Scientist: The target is a cellulose-binding domain-containing protein from Actinoplanes sp. KI2, possibly a single domain of it.

Target sequence: DVFFDDGDVPPTSCRVTYRVNTVAAAGGFGVTMSITNTGSTPIPAWKLRFVFANGQRITDFWGSIVAQDGARVTMTNAPWNAAIGPGQTLSSIGFNAARSGRNKRPAAFSVNTTACRAGKRSDEGS

Starting minibinder sequence: SFVIKRLAARDKRALEENGFTGITVKIERFKRDGKNVVRLTYIDSNGNEVFRVDAIMDGGRIVQLHPDVLSPDIDFDLEDSLIDISADIIDNQ

The two are predicted to dock like this:
Amino acid sequence: DVFFDDGDVPPTSCRVTYRVNTVAAAGGFGVTMSITNTGSTPIPAWKLRFVFANGQRITDFWGSIVAQDGARVTMTNAPWNAAIGPGQTLSSIGFNAARSGRNKRPAAFSVNTTACRAGKRSDEGS
Amino acid sequence: SFVIKRLAARDKRALEENGFTGITVKIERFKRDGKNVVRLTYIDSNGNEVFRVDAIMDGGRIVQLHPDVLSPDIDFDLEDSLIDISADIIDNQ
């Protein structure tokens, strides 16, 4: 009997970009994000999860519903952008947040139950 | 302005301390949405654009910094350092 172990798939089935704009007002920052489905299976609805490293606090968001519990953030698809087909990139999601000095990016991202590769802007369109 | 020069010097140093050689900085000025923008483009010794920052200005102050990582050779630790520079520049201007 042959089982496929999901832990034996070293590349992830998703990629997340996380682009930071630093803002003077209220010691804040904005993040624009994208999710790319790099797998062969559609994502019919998504929850993006990550953990802030420096106590950042989300104050506004778009393209998703955001819940934050301490450092833990869950971003849930909006009604209009739930589906991400294979090879497709969902963009126009992000948030504004407050920081106290340091502003390291989250160490890891997941979509649903799958760990995502962190991507760069150059990965998005080329 | 003094703040743009400080930003450029700090970003250039961070890049050069992290494997990039011969970084030159191109400065462009234009208007967007009624605000002055100063675009800093960091170019390696081979002529490749590796990093770019749009500084949105209000008078002599930077009100936003919009970085763009253009080279895959900028790893996430260096990107974090460049973001730390942006925060420090804005907080201490």
């Amino acid at each position: 009997d042959v089982f496929f172990d999901d832990g034996d798939v070293p590349p992830t089935s998703c990629r997340v970009t996380y682009r930071v704009n630093t803002v003077a007002a209220a010691g804040g920052f904005g993040v624009t994000m994208s999710i790319t489905n790099t797998g062969s299976t559609p994502i019919p609805a998504w929850k993006l999860r990550f953990v802030f490293a420096n106590g950042q606090r989300i104050t506004d968001f778009w393209g998703s519903i955001v819940a934050q519990d301490g450092a833990r953030v869950t971003m849930t698809n909006a009604p209009w952008n739930a589906a991400i087909g294979p090879g497709q990139t969902l963009s126009s999601i992000g948030f504004n947040a407050a920081r106290s000095g340091r502003n390291k990016r989250p160490a890891a991202f997941s979509v649903n139950t799958t760990a995502c590769r962190a991507g760069k802007r150059s990965d998005e369109g080329s | 302005s003094f703040v743009i020069k400080r930003l450029a010097a700090r970003d250039k140093r961070a890049l050069e301390e992290n494997g990039f050689t011969g970084i030159t900085v191109k400065i462009e000025r234009f208007k967007r949405d009624g605000k002055n923008v100063v675009r800093l483009t960091y170019i390696d010794s081979n002529g490749n654009e590796v990093f770019r920052v749009d500084a949105i200005m209000d008078g002599g102050r930077i009100v936003q910094l919009h970085p763009d990582v253009l080279s895959p050779d900028i790893d996430f630790d260096l990107e974090d350092s460049l973001i730390d520079i942006s925060a420090d520049i804005i907080d201490n201007q």

All structures and binding effects here are computed estimates, and none has been tested by experiment.

What does the replacement D80S do in the binder's second helix?

Colleague: It is predicted to weaken binding sharply. Binder D80 lies against target K104 and hydrogen bonds to the backbone of R105. Serine keeps the K104 contact but loses that bond, probably because it is too short, and it removes a negative charge beside basic residues. New contacts from the helix to target N103 and R99 do not compensate.

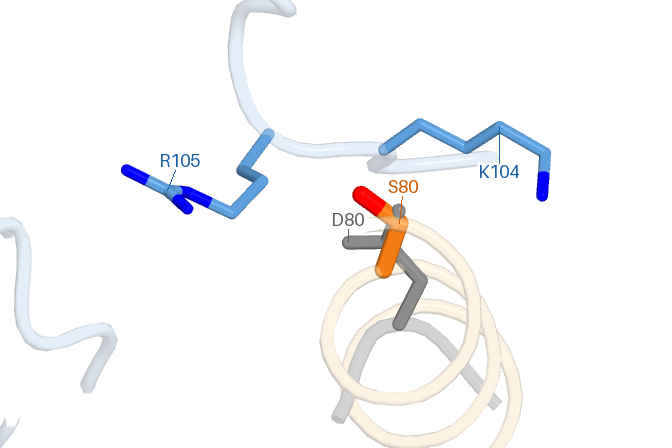
D80S beside target K104 and R105, with the old side chain gray, the new one orange and target residues blue. Dashes in these pictures mark polar contacts in a single prediction; only those that persist from model to model count as bonds in the text.

Scientist: What about R61K, in the binder's fourth strand?

Colleague: The ranking is essentially unchanged. Neither arginine nor lysine keeps up a contact with the target, and the positive charge is conserved. The starting design remains the parent sequence, the one each new trial builds on and is compared with.

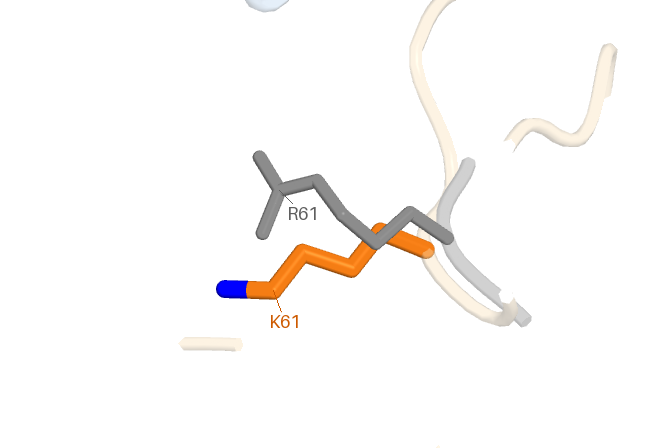
R61K, with no target residue close enough to draw.

Scientist: How does A87Y fare in the second helix?

Colleague: It ranks about level with the parent sequence and is not kept. Alanine only grazes target T22, R99 and G101, whereas tyrosine rests against V23, F29, R99 and N103 and hydrogen bonds to N103. The binder's fourth strand also moves its backbone hydrogen bonds from target T22 and A24 to V23 and A25. A large ring fits, but its extra contacts bring no net predicted gain.

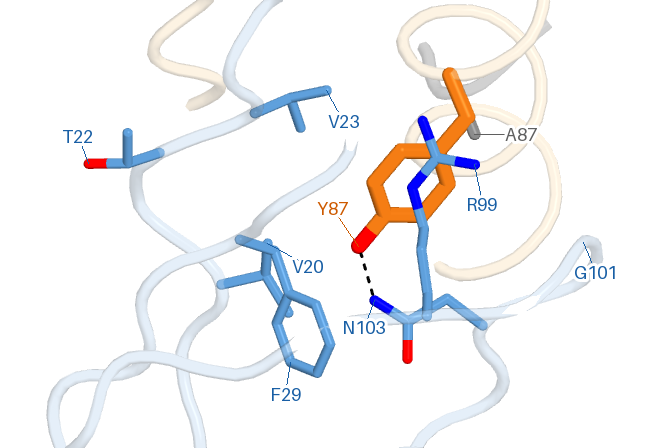
A87Y among target residues including V23, F29, R99 and N103.

Scientist: And L65K+V69A+D84E?

Colleague: This ranks far worse, and the binder has no reliable placement on the target. In the parent sequence, binder L65 pairs through its backbone with target T22, V69 skims R121, and D84 forms a salt bridge with R102. Putting charge into the strand, shrinking the valine or lengthening the acid could each do harm, but this trial cannot separate them.

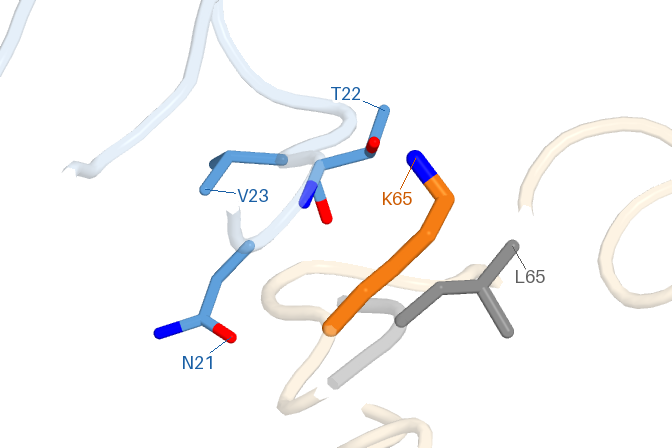
L65K near target N21, T22 and V23, with the variant laid onto the earlier design's pose.

Scientist: What happens with V63L, in the fourth strand?

Colleague: The modelled interaction gets stronger. Valine and leucine both make a backbone hydrogen bond with target A24, and elsewhere binder D84 loses some packing against R102, so the contacts do not explain the gain. The longer hydrophobic side chain may help seat the strand. V63L is carried into the parent sequence.

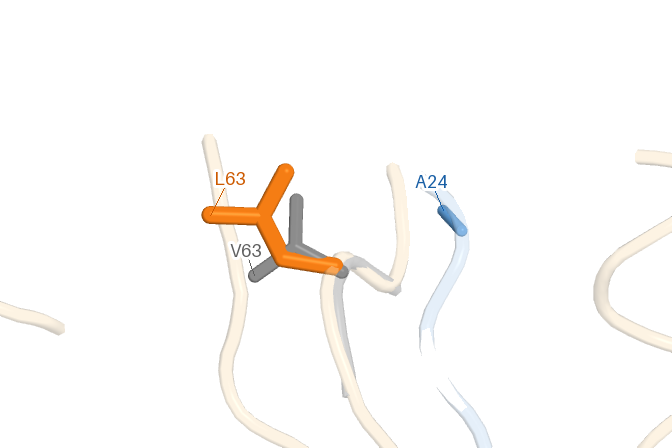
V63L next to target A24.

Scientist: What does V50L+R61K+Q64M do on that background?

Colleague: It is predicted to impair binding, so it is set aside. Binder position 50, in the third strand, stays clear of the target, and position 61 loses a marginal contact with A24. Where Q64 lies against target V23, methionine reaches both V23 and N21, and binder H66 gains a hydrogen bond to N21. Those additions leave the decline unexplained, and no single replacement can be blamed.

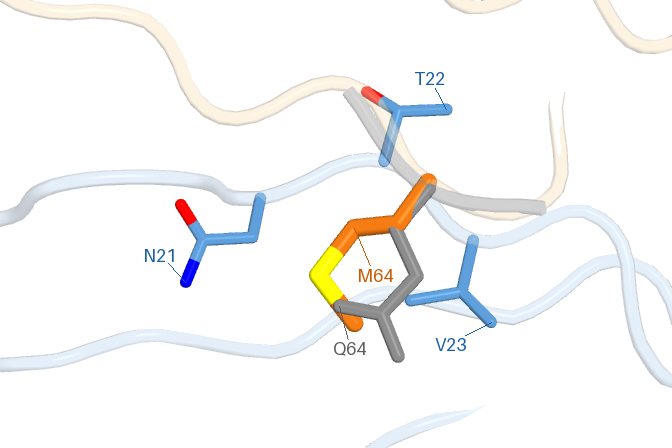
Q64M alongside target N21, T22 and V23.

Scientist: What about Y42F alone, in the second strand?

Colleague: The design ranks much worse, and its position on the target becomes uncertain. Binder Y42 has no lasting contact with the target, and phenylalanine removes only its hydroxyl. Any effect is presumably indirect, perhaps through the binder's own packing.

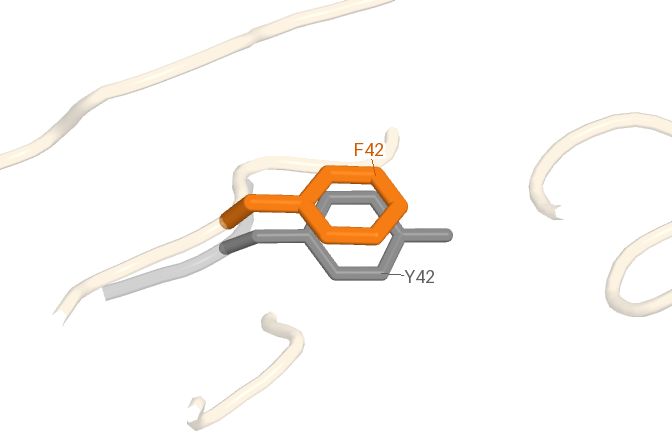
Y42F, with the variant laid onto the earlier design's pose and no target residue near enough to show.

Scientist: Does S86Q change anything in the second helix?

Colleague: Predicted binding stays about the same, and the parent sequence stands. Serine and glutamine both just brush target T22, so the longer polar side chain finds no new partner. Binder H66 gains a hydrogen bond to N21 without an evident benefit.

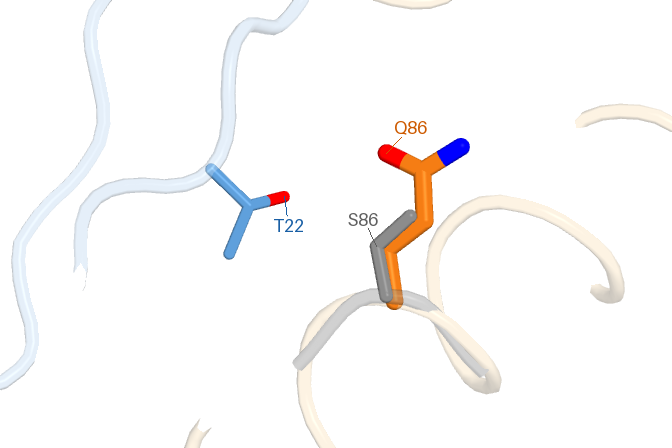
S86Q near target T22.

Scientist: How does R61Y+I83V+D91E compare?

Colleague: The modelled interaction gets weaker. Binder position 61 loses its faint touch on target A24, V83 meets V20 as isoleucine does, and E91 preserves the salt bridge with R99. Binder S86 also settles against T22. Valine may cover the hydrophobic V20 less fully, or glutamate may fit less neatly, but neither is tested alone.

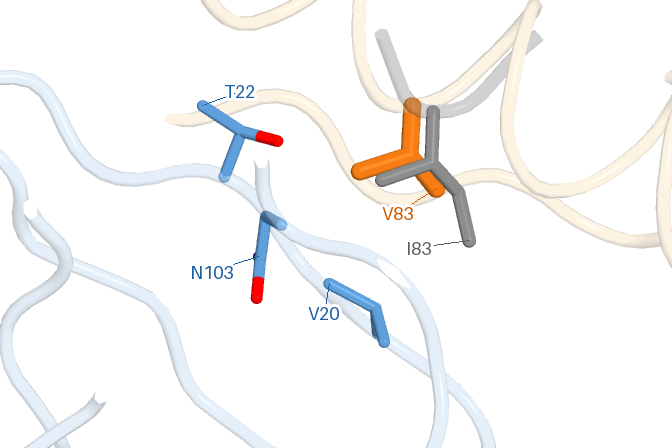
I83V with target V20, T22 and N103.

Scientist: What comes of Y42F+V50L+Q64M?

Colleague: It is predicted to strengthen binding greatly, and all three replacements join V63L in the parent sequence. Binder positions 42 and 50 still stay off the target, but the binder sits differently. M64 lies against target T22, where glutamine lay against V23. The backbone of binder L65 now pairs with V23 instead of T22, L63 gives up its bond to A24, and H66 hydrogen bonds to T22 and the backbone of N21.

Y42F ranks much worse alone, and V50L+Q64M ranks worse alongside R61K, so the benefit appears to depend on the combination. The altered strand pairing may contribute, though A87Y produces a similar pairing without a gain.

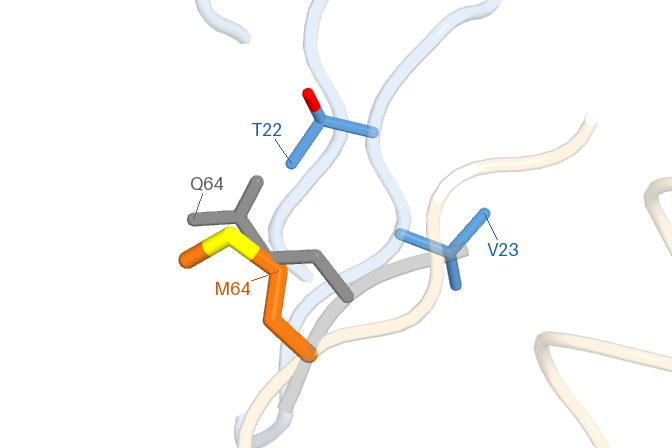
Q64M beside target T22 and V23.

Scientist: What does D68S do, further along the fourth strand?

Colleague: The modelled interaction becomes far weaker. Binder D68 forms salt bridges with target R19 and R121, while the uncharged serine only grazes R19 and D123. The binder moves, and its strand returns to the earlier pairing with T22 and A24. This suggests that an acid between those arginines helps hold the strand in place.

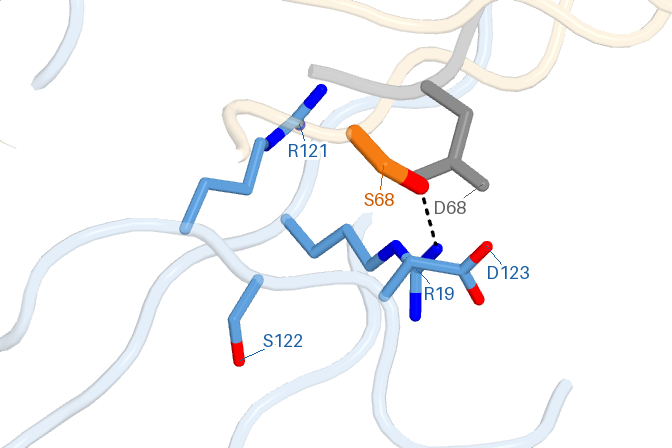
D68S near target R19, R121, S122 and D123.

Scientist: And A87Q?

Colleague: That is predicted to impair binding severely. Glutamine keeps alanine's contact with target R99 and adds a hydrogen bond to the backbone of G101. However, binder P67 loses its contacts with N21 and V23, and D84 no longer lies against R102. Since tyrosine is tolerated here in the starting design, size alone is an unlikely explanation. Glutamine's particular fit may disturb the contacts elsewhere.

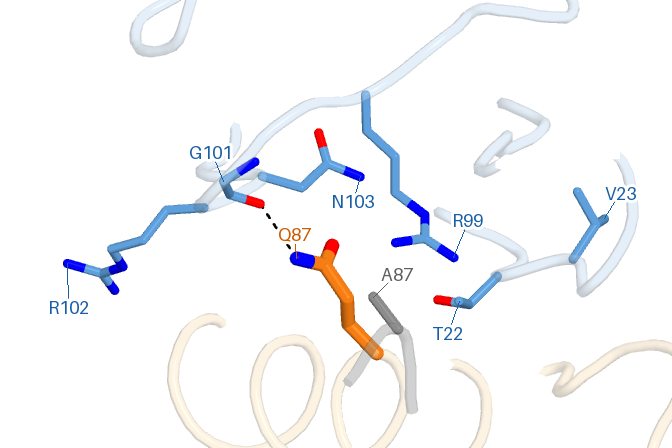
A87Q among target residues including R99, G101 and R102.

Scientist: What if it is part of F76E+A87Q+I90L, all in the second helix?

Colleague: The combination ranks worse than the parent sequence. Binder F76 lies across target R105, A118 and K120, but glutamate retains only R105. Q87 now touches V23, R99 and N103 and hydrogen bonds to N103, while L90 covers V23, A24 and A25 just as isoleucine does. Binder D80 trades its K104 contact and its bond to the R105 backbone for a salt bridge with R105. Losing the ring's broad surface is a plausible cost, though the replacements are not separable here.

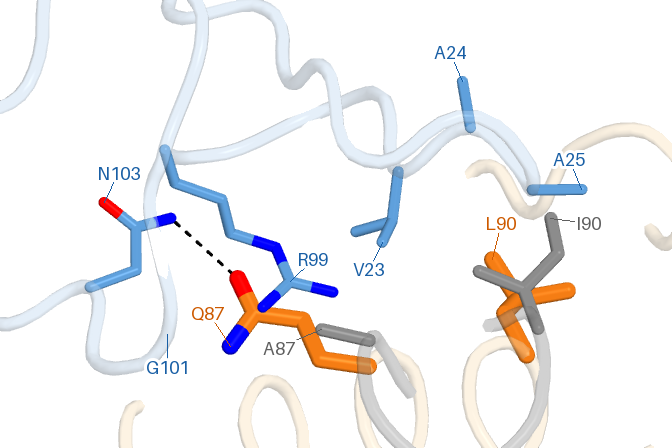
I90L and A87Q with target residues including V23, A24, A25, R99 and N103.

Scientist: How does V69A fare by itself, in the fourth strand?

Colleague: It ranks far worse. Valine makes only glancing contact with target R121, and alanine likewise with R121 and S122. Yet the binder shifts, the strand reverts to pairing with T22 and A24, and binder H66 loses its bond to the N21 backbone. Valine, whose branched side chain suits strands, may support the local shape next to binder D68.

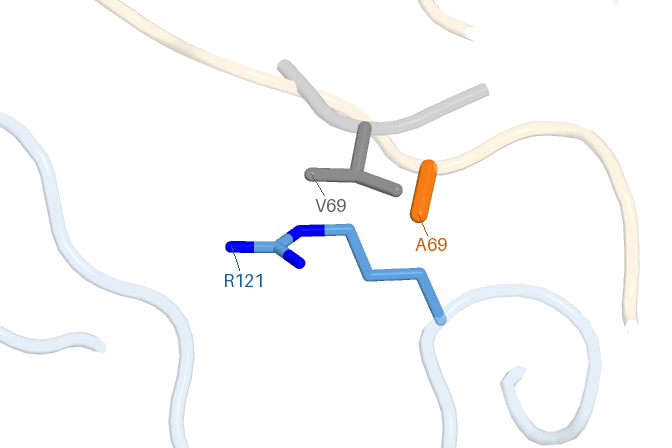
V69A near target R121.

Scientist: And V69W at the same position?

Colleague: Predicted binding weakens, though less than with alanine. Tryptophan also only skims target R121. Binder D68 loses its salt bridge with R121, P67 its contact with V23, and P72 its backbone hydrogen bond to K120. With both a smaller and a larger residue ranking worse, valine's size and shape seem to matter for positioning its neighbors.

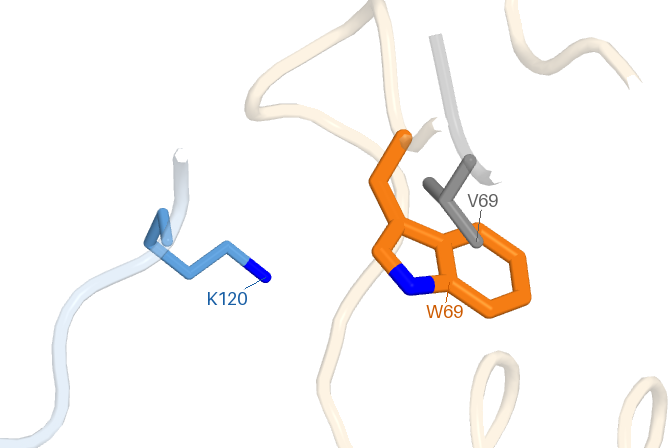
V69W with target K120.

Scientist: What is the result of L63F+P72A+F76M?

Colleague: The modelled interaction gets much weaker. Binder L63 only brushes target A24 and A25, whereas phenylalanine rests on V23 and bonds through its backbone to A24. The binder changes position and loses the pairing between its L65 and target V23. In the loop, A72 keeps proline's backbone hydrogen bond to K120, while M76 holds R105 and A118 but loses K120. The displaced strand, a more flexible loop and the missing ring at 76 could all contribute.

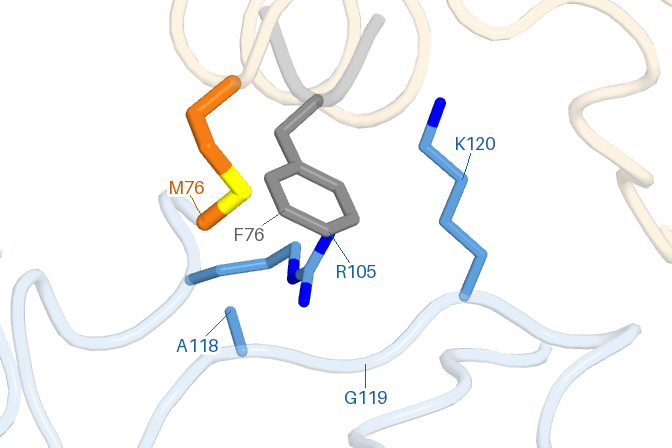
F76M beside target R105, A118, G119 and K120.

Scientist: What about L65M+F76E+D91A?

Colleague: It is predicted to weaken binding greatly. Binder M65 preserves leucine's backbone bond with target V23, but E76 again keeps only R105, and alanine at 91 cannot form the salt bridge with R99. Binder P72 also loses its bond to K120, and A87 its contact with R99. A new salt bridge between binder D80 and R105 does not make up the difference. The losses at 76 and 91 are likely contributors, with their shares unknown.

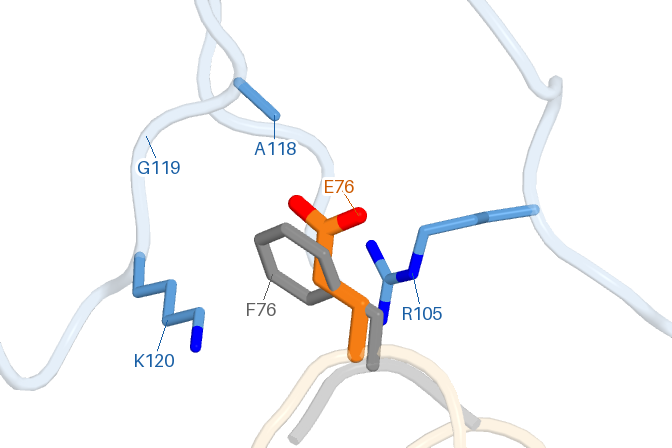
F76E with target R105, A118, G119 and K120.

Scientist: Which design ranks best overall?

Colleague: The one carrying Y42F+V50L+V63L+Q64M. It ranks far better than the starting design, and its interface is predicted with confidence.

Final sequence: SFVIKRLAARDKRALEENGFTGITVKIERFKRDGKNVVRLTFIDSNGNELFRVDAIMDGGRILMLHPDVLSPDIDFDLEDSLIDISADIIDNQ

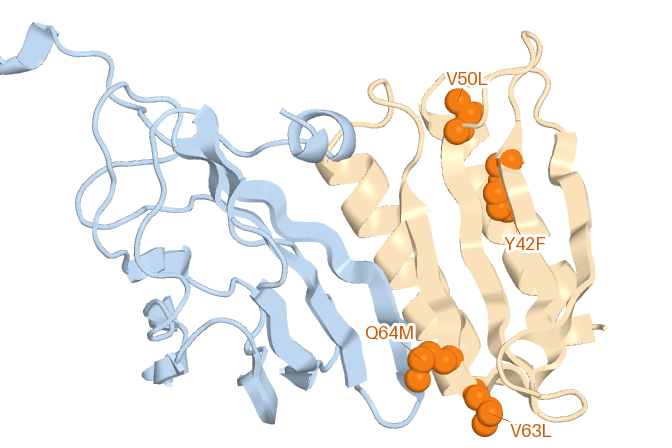
The whole final complex, with the target pale blue, the binder pale orange and side chains that differ from the start as orange spheres.

Scientist: So what does this target want from a binder?

Colleague: The predictions favor a strand laid along target N21 to V23, with binder M64 against T22, the L65 backbone paired with V23, H66 supplying hydrogen bonds and P67 fitting against N21 and V23. They favor L63 together with the combination of F42, L50 and M64, even though positions 42 and 50 lie off the interface.

The target's basic residues call for acids. The clearest cases are binder D68, facing R19 and R121, and D80, at K104 and R105. Binder E79, D84 and D91 add salt bridges with R105, R102 and R99 respectively, although their individual value is untested. Hydrophobic side chains complete the modelled interface: binder F76 across R105, A118 and K120, I83 against V20, and I90 over V23 to A25. The backbone of binder P72 also bonds to K120.

The predictions argue against serine at 68 or 80, alanine or tryptophan at 69, glutamine at 87, and Y42F without its partners. Every variant that gives up F76 also ranks worse, though always alongside other replacements. They favor keeping the acids, the ring and the strand pairing intact over adding a contact that unsettles them.